# A nanobody on the helix and strand of an acylphosphatase

The starting design was a nanobody (VHH) of 124 residues that sat across a helix and a neighbouring strand of its target, an acylphosphatase from Aerococcaceae. All structures and binding changes here were computed rather than measured, and reflect how a structure prediction model judged each variant's interface.

Target sequence: MTFQLIVSGRVQGVGYRYYVQSLADKYKIKGTVRNQSNGNVMIIAQTDYETLGQFISHLKIPQHRWMRIDNVNIEEIKLDKNYSDFRTIY

Starting design: QVQLVESGGGLVQAGGSLRLSCAASRYNFLNSSMAWFRRAPGKEREFVAAILWITASTYYADSVKGRFTISRDHAKNTVSLQMNSLRPEDTAVYYCAINRNSFNVGREEEYVYWGQGTRVTVSA

Computed backbone of the complex, before any changes:
Amino acid sequence: MTFQLIVSGRVQGVGYRYYVQSLADKYKIKGTVRNQSNGNVMIIAQTDYETLGQFISHLKIPQHRWMRIDNVNIEEIKLDKNYSDFRTIY
Amino acid sequence: QVQLVESGGGLVQAGGSLRLSCAASRYNFLNSSMAWFRRAPGKEREFVAAILWITASTYYADSVKGRFTISRDHAKNTVSLQMNSLRPEDTAVYYCAINRNSFNVGREEEYVYWGQGTRVTVSA
Repeated sequence: MTFQLIVSGRVQGVGYRYYVQSLADKYKIKGTVRNQSNGNVMIIAQTDYETLGQFISHLKIPQHRWMRIDNVNIEEIKLDKNYSDFRTIY
Repeated sequence: QVQLVESGGGLVQAGGSLRLSCAASRYNFLNSSMAWFRRAPGKEREFVAAILWITASTYYADSVKGRFTISRDHAKNTVSLQMNSLRPEDTAVYYCAINRNSFNVGREEEYVYWGQGTRVTVSA
């Protein structure tokens, strides 16, 4: 299954994508993370429901006082692409 | 249109157990929480338990903590409430409800879809 996550809050310029990469590596999730021009972070995660739940539980936790997570919006999407790893896109 | 169907209500003796189930028609729960509320005769409706769909995080009213367990099944689009050690004061109509988001799970006004309820009677 493929999921698109949109993370809102103070999540750019605060190390959030690095944290997302670390979590994805830990949970062996494939996909991508990138900044959006509106200040959000977009994540593509190819995983199952159970792993996604664990991933999101950690994604909601700010890692320091300059980071703030206001919302994580989840959408299941169809992609013709299967990722072989998890990559941060600049 | 979302339809919620509760089942599993009935008459049970104090100290007994009952399992309530709530099935939702093809609703996308990814960003939602589901909850059970109850209304005893002559009383206002009160929060019982909630579960965040994707994370499985659970929340309980103090009056039921340790006795009731909320759970969900992704494949069946169902939420269940296992009620153990039932007391006469648990007698109520139990309602299943869906919140559009995963915040403020104990606040009745945040719930947008409601079932018709299932009656639970606990005799002394």

Residues are numbered sequentially along each chain, without an antibody numbering scheme. In the binder's CDR1 loop, Leu30 rested against target Tyr49 and Ile74, while Asn31 touched Ile74 and formed a hydrogen bond to its backbone. In CDR2, Ile54 lay among target Tyr49, Leu52 and Ile56 of the helix and Ile74 of the strand, and Thr55 met target Ile56 and Ser57. Framework His74 of the binder leaned on target Tyr49. Each step was made on the best design so far, called the template, and compared with it.

## CDR1 and CDR2 around target Ile74

The first step changed binder Ile54 to Tyr. Once this substitution was made, the binder was predicted to grip the target far more loosely than the template did. Isoleucine had fitted into a largely hydrophobic patch between helix and strand, whereas the variant could not be placed reliably. The long phenolic ring was probably too large for the site.

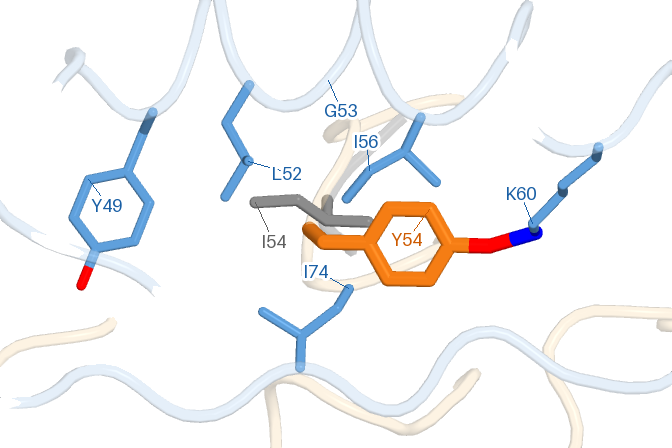
Binder Ile54 to Tyr, with the old side chain in gray, the new one in orange, and target residues including Tyr49, Leu52, Ile56 and Ile74 in blue. Here and below, any dashes link polar atoms that lie close in one sampled model; some don't hold up in repeat predictions, and the text doesn't count them.

The next substitution was binder Asn31 to Gln, which the model suggested hindered recognition of the target. Asparagine had bonded to the backbone of target Ile74, and with glutamine the pose became uncertain. Glutamine keeps the amide but adds a methylene, which may have carried it beyond a good hydrogen-bonding position.

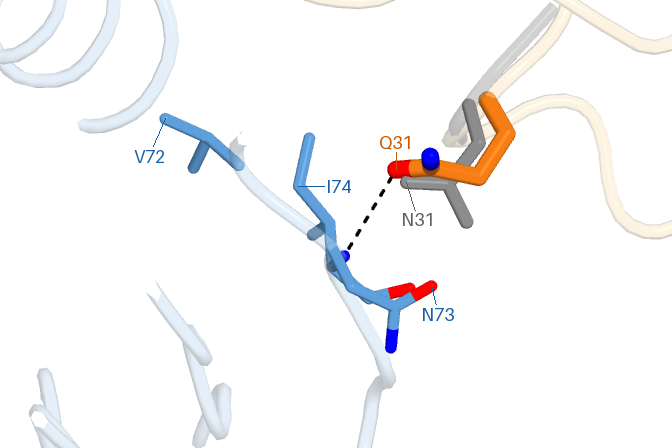
Binder Asn31 to Gln, beside target Val72, Asn73 and Ile74.

For binder Asn31 to Ile, predicted affinity showed a steep decline from the template. No dependable complex emerged. An isoleucine side chain cannot form hydrogen bonds, so it presumably had nothing to offer the polar backbone of target Ile74.

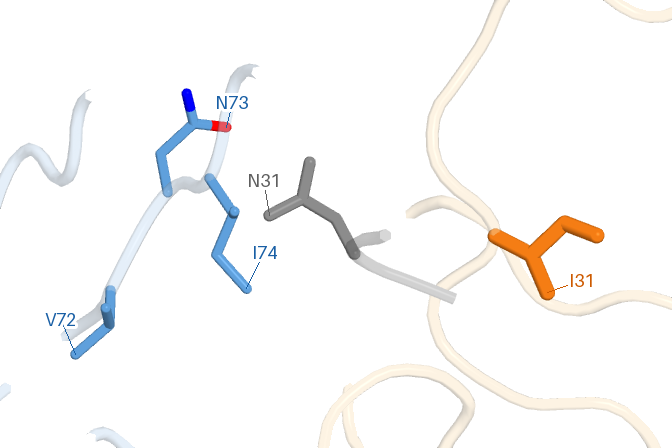
Binder Asn31 to Ile, laid onto the template's pose near target Val72, Asn73 and Ile74.

The variant changing binder Leu30 to Tyr, modelled with the target, was seemingly a weaker binder. Leucine had lain against target Tyr49 and Ile74, but the tyrosine's contacts could not be trusted. A compact aliphatic side chain may have suited that surface better than a rigid ring.

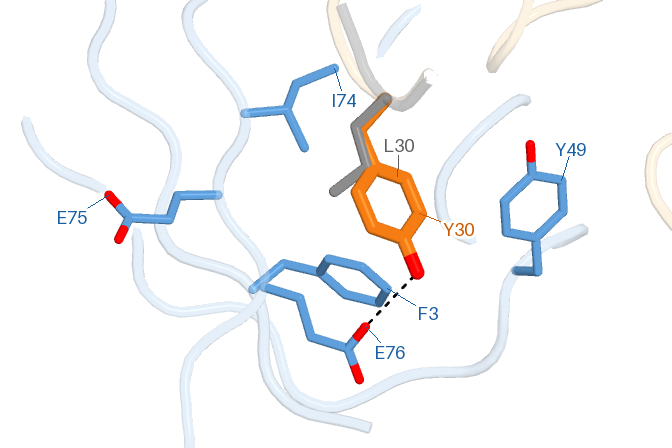
Binder Leu30 to Tyr, with target Phe3, Tyr49, Ile74 and Glu76.

When binder Ile54 was changed to Leu, predicted binding went down sharply. The seat among target Tyr49, Leu52, Ile56 and Ile74 gave way to an ill-defined arrangement. These isomers are alike in size and hydrophobicity but branch at different carbons, which suggested that the patch discriminated by shape.

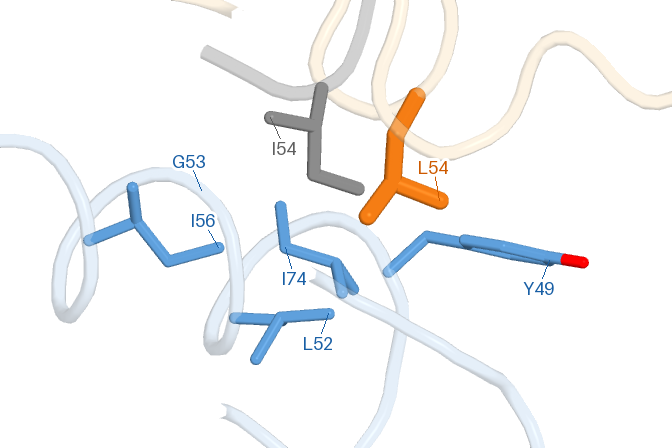
Binder Ile54 to Leu, among target Tyr49, Leu52, Ile56 and Ile74.

With Leu30 changed to His, the binder was expected to underperform the template by a wide margin. The model settled on no clear pose. The polar imidazole was plausibly a poor replacement for leucine against the nonpolar surfaces of target Tyr49 and Ile74.

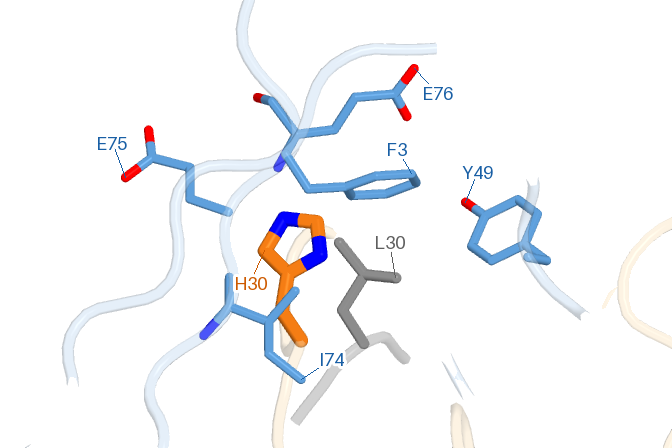
Binder Leu30 to His, near target Phe3, Tyr49, Ile74 and Glu76.

The following step combined binder Leu30 to Glu with Ser102 to Gly in CDR3. Once both were made, the predicted grip was far looser than the template's, and the binder's position was unresolved. Glutamate put a charge where leucine had met target Tyr49 and Ile74, while glycine added flexibility where serine had only grazed target Lys60. Either could have been responsible.

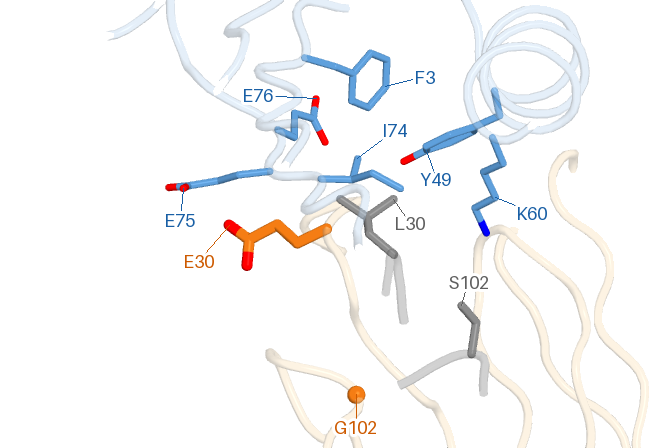
Binder Leu30 to Glu and Ser102 to Gly, with target Tyr49, Lys60, Ile74 and Glu76.

The model suggested that binder Asn31 to Glu greatly hindered recognition. It offered no credible pose for the variant. A carboxylate cannot donate a hydrogen bond as an amide can, and this, with the extra length, may have cost the link to the backbone of target Ile74. The starting design remained the template.

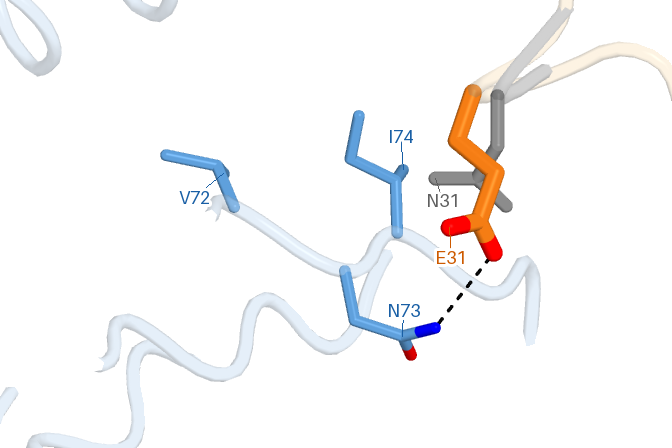
Binder Asn31 to Glu, beside target Val72, Asn73 and Ile74.

## CDR3 and CDR1 along the target strand

For binder Ser102 to Leu, predicted affinity showed a large improvement over the template. Where serine had brushed only target Lys60, leucine also reached Ile56, Val72 and Ile74, though all these contacts were light. Next to it, binder Phe103 came to rest on target Val72. A larger nonpolar side chain probably helped CDR3 settle between helix and strand. This variant became the template.

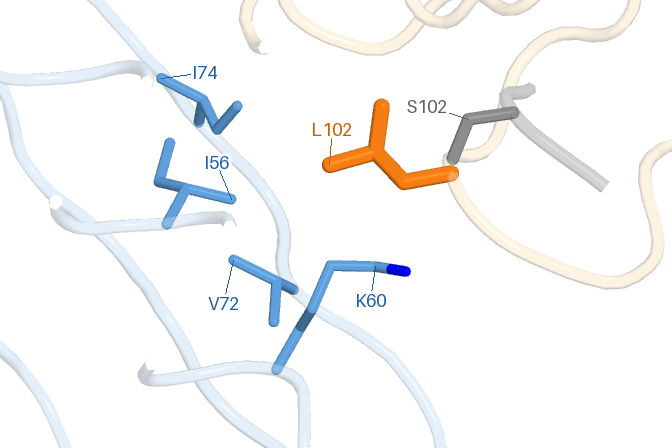
Binder Ser102 to Leu, with target Ile56, Lys60, Val72 and Ile74.

Binder Leu30 to Tyr was then tried on this template, and predicted binding went down. Here leucine had touched only target Ile74, whereas tyrosine lay against Phe3, Tyr49 and Ile74 and formed a hydrogen bond to Glu76. The contacts did not explain the decline, showing that a residue can touch more of the target without improving the prediction.

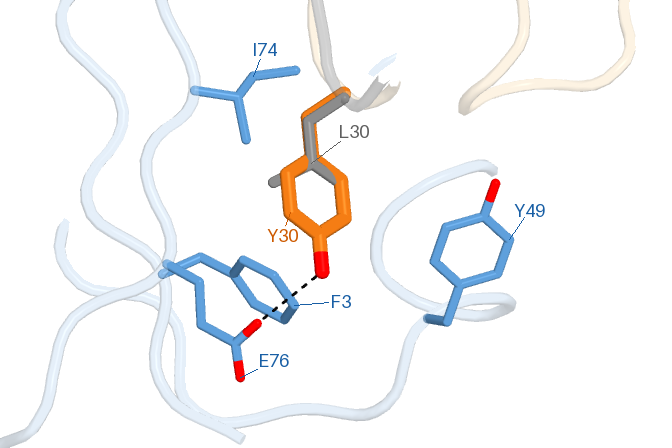
Binder Leu30 to Tyr, among target Phe3, Tyr49, Ile74 and Glu76.

The next step paired binder Phe29 to Leu with Leu102 to Tyr. With both included, the binder was expected to outbind the template. Tyr102 turned leucine's glancing contacts with target Ile56, Lys60, Val72 and Ile74 into close ones and added a hydrogen bond to the backbone of Val72. Binder Phe103 also gained contact with target Asp70.

Tyrosine's ring can cover nonpolar surface while its hydroxyl meets a backbone group, which made it the likelier contributor. Binder position 29 had no lasting target contact before or after, but neither substitution was tested alone, so the credit could not be assigned. Both were carried forward.

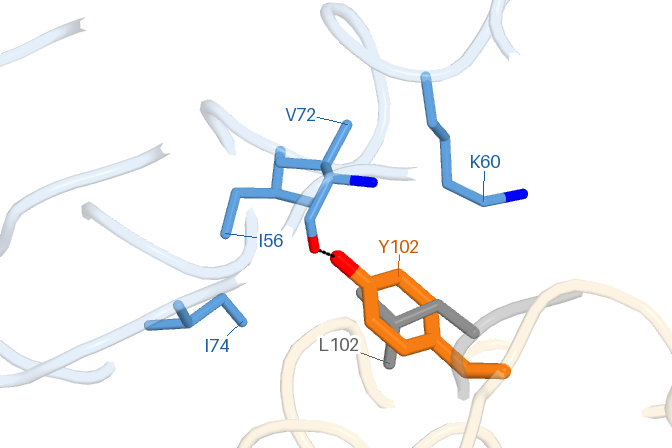
Binder Leu102 to Tyr, with target Ile56, Lys60, Val72 and Ile74.

Once Asn31 to Ile was repeated on this template, the binder was predicted to hold the target far more loosely. The modelled complex again became unreliable. The added CDR3 contacts apparently could not make up for the hydrogen bond to target Ile74.

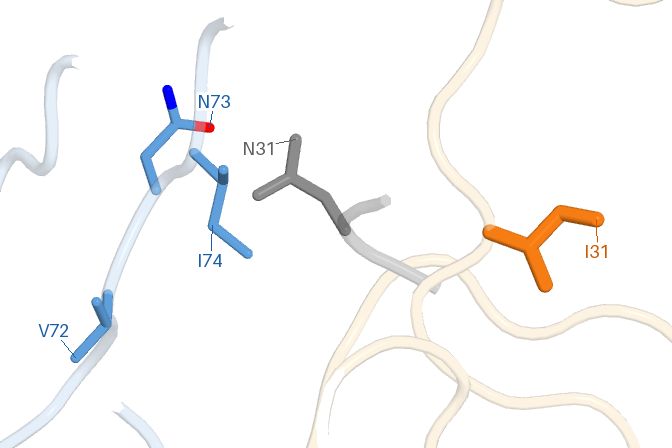
Binder Asn31 to Ile, superimposed on the template's pose beside target Val72, Asn73 and Ile74.

## The loops facing target Lys60 and Ile74

The model suggested that binder Leu52 to Ile, in CDR2, enhanced recognition of the target. Both side chains merely skimmed target Lys60, so the contacts gave no explanation. Branching nearer the backbone may have steadied the loop, although this was conjecture. Ile52 joined the template.

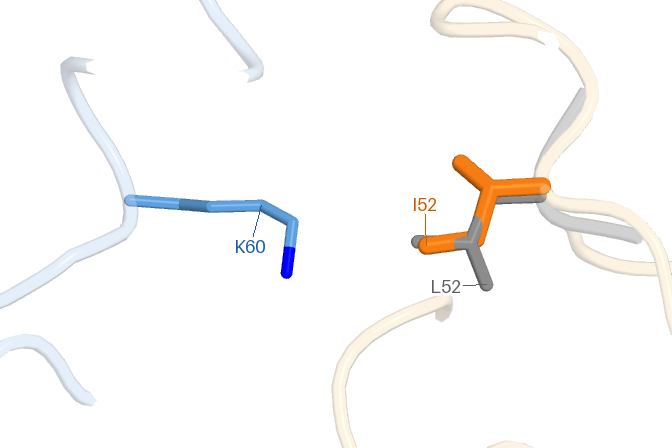
Binder Leu52 to Ile, next to target Lys60.

The variant combining binder Asn31 to Leu and Ile52 to Asp appeared, when modelled, to be a much weaker binder. Its placement on the target was uncertain. Leucine removed the amide facing target Ile74, and aspartate replaced a hydrophobic residue with a charged one. Any attraction to target Lys60 was seemingly insufficient, though the two effects could not be separated.

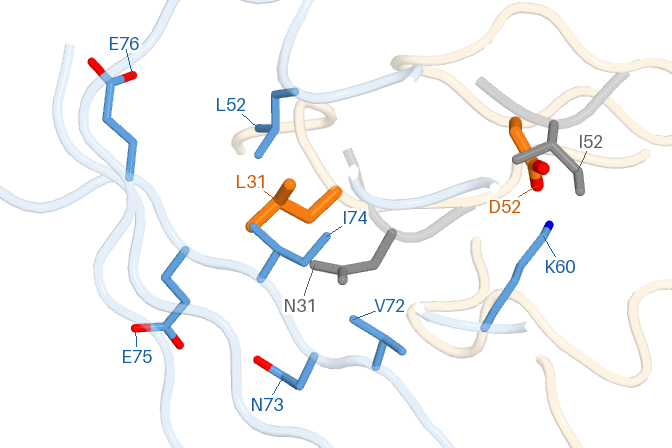
Binder Asn31 to Leu and Ile52 to Asp, with target residues including Lys60, Val72, Asn73 and Ile74.

With binder Asn31 changed to Phe, predicted binding fell steeply. No trustworthy pose replaced the one in which asparagine had bonded to target Ile74. The ring is bulky and lacks a hydrogen-bonding group, consistent with a site that needed a short polar side chain.

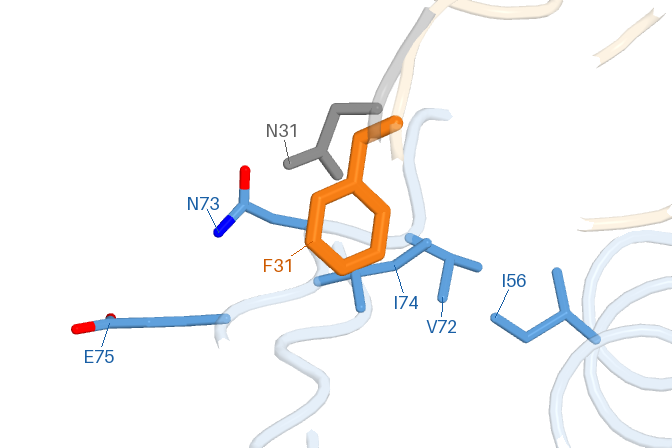
Binder Asn31 to Phe, laid onto the template's pose near target Ile56, Val72, Asn73 and Ile74.

Carrying Phe103 to Asn, the binder was expected to fall far short of the template. Phenylalanine had spread across target Lys60 and the strand residues Ile69, Asp70, Asn71 and Val72, whereas asparagine kept no consistent contact. Binder Tyr102 also lost its packing against target Ile56 and Ile74. The ring therefore seemed both to cover the strand and to hold its neighbour in place.

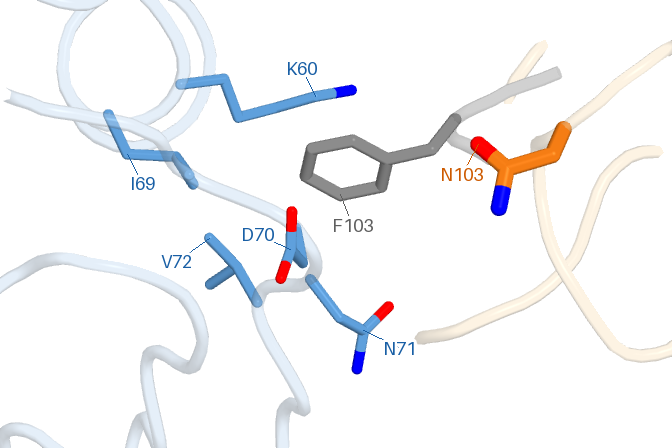
Binder Phe103 to Asn, with target Lys60, Ile69, Asp70, Asn71 and Val72.

## The whole interface

The best design overall differed from the start by Phe29 to Leu, Leu52 to Ile and Ser102 to Tyr. It was predicted to bind far better than the starting design, and its interface was modelled with confidence.

Final design: QVQLVESGGGLVQAGGSLRLSCAASRYNLLNSSMAWFRRAPGKEREFVAAIIWITASTYYADSVKGRFTISRDHAKNTVSLQMNSLRPEDTAVYYCAINRNYFNVGREEEYVYWGQGTRVTVSA

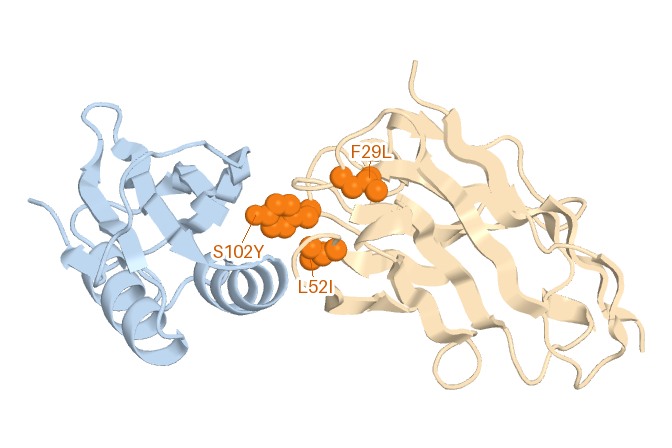
The final complex, with the target in pale blue, the binder in pale orange and the side chains that differ from the start as orange spheres.

The predictions favored a binder that covered the nonpolar surface around target Ile56 and Ile74 while forming hydrogen bonds to the strand backbone at Val72 and Ile74. In CDR1, this meant an aliphatic leucine at position 30 and the short amide of asparagine at 31. In CDR2, it meant the particular shape of isoleucine at 54, with isoleucine also preferred to leucine at 52. In CDR3, it meant adjacent aromatic residues: tyrosine at 102, tested only together with Leu29, and phenylalanine at 103. Binder Thr55 and His74 contacted the helix but were never varied.

The predictions disfavored tyrosine or histidine at binder position 30, longer or nonpolar side chains at 31, added bulk or shifted branching at 54, and a small polar residue in place of the ring at 103. They favored keeping the fitted residues of CDR1 and CDR2 and giving CDR3 side chains large enough to reach both helix and strand.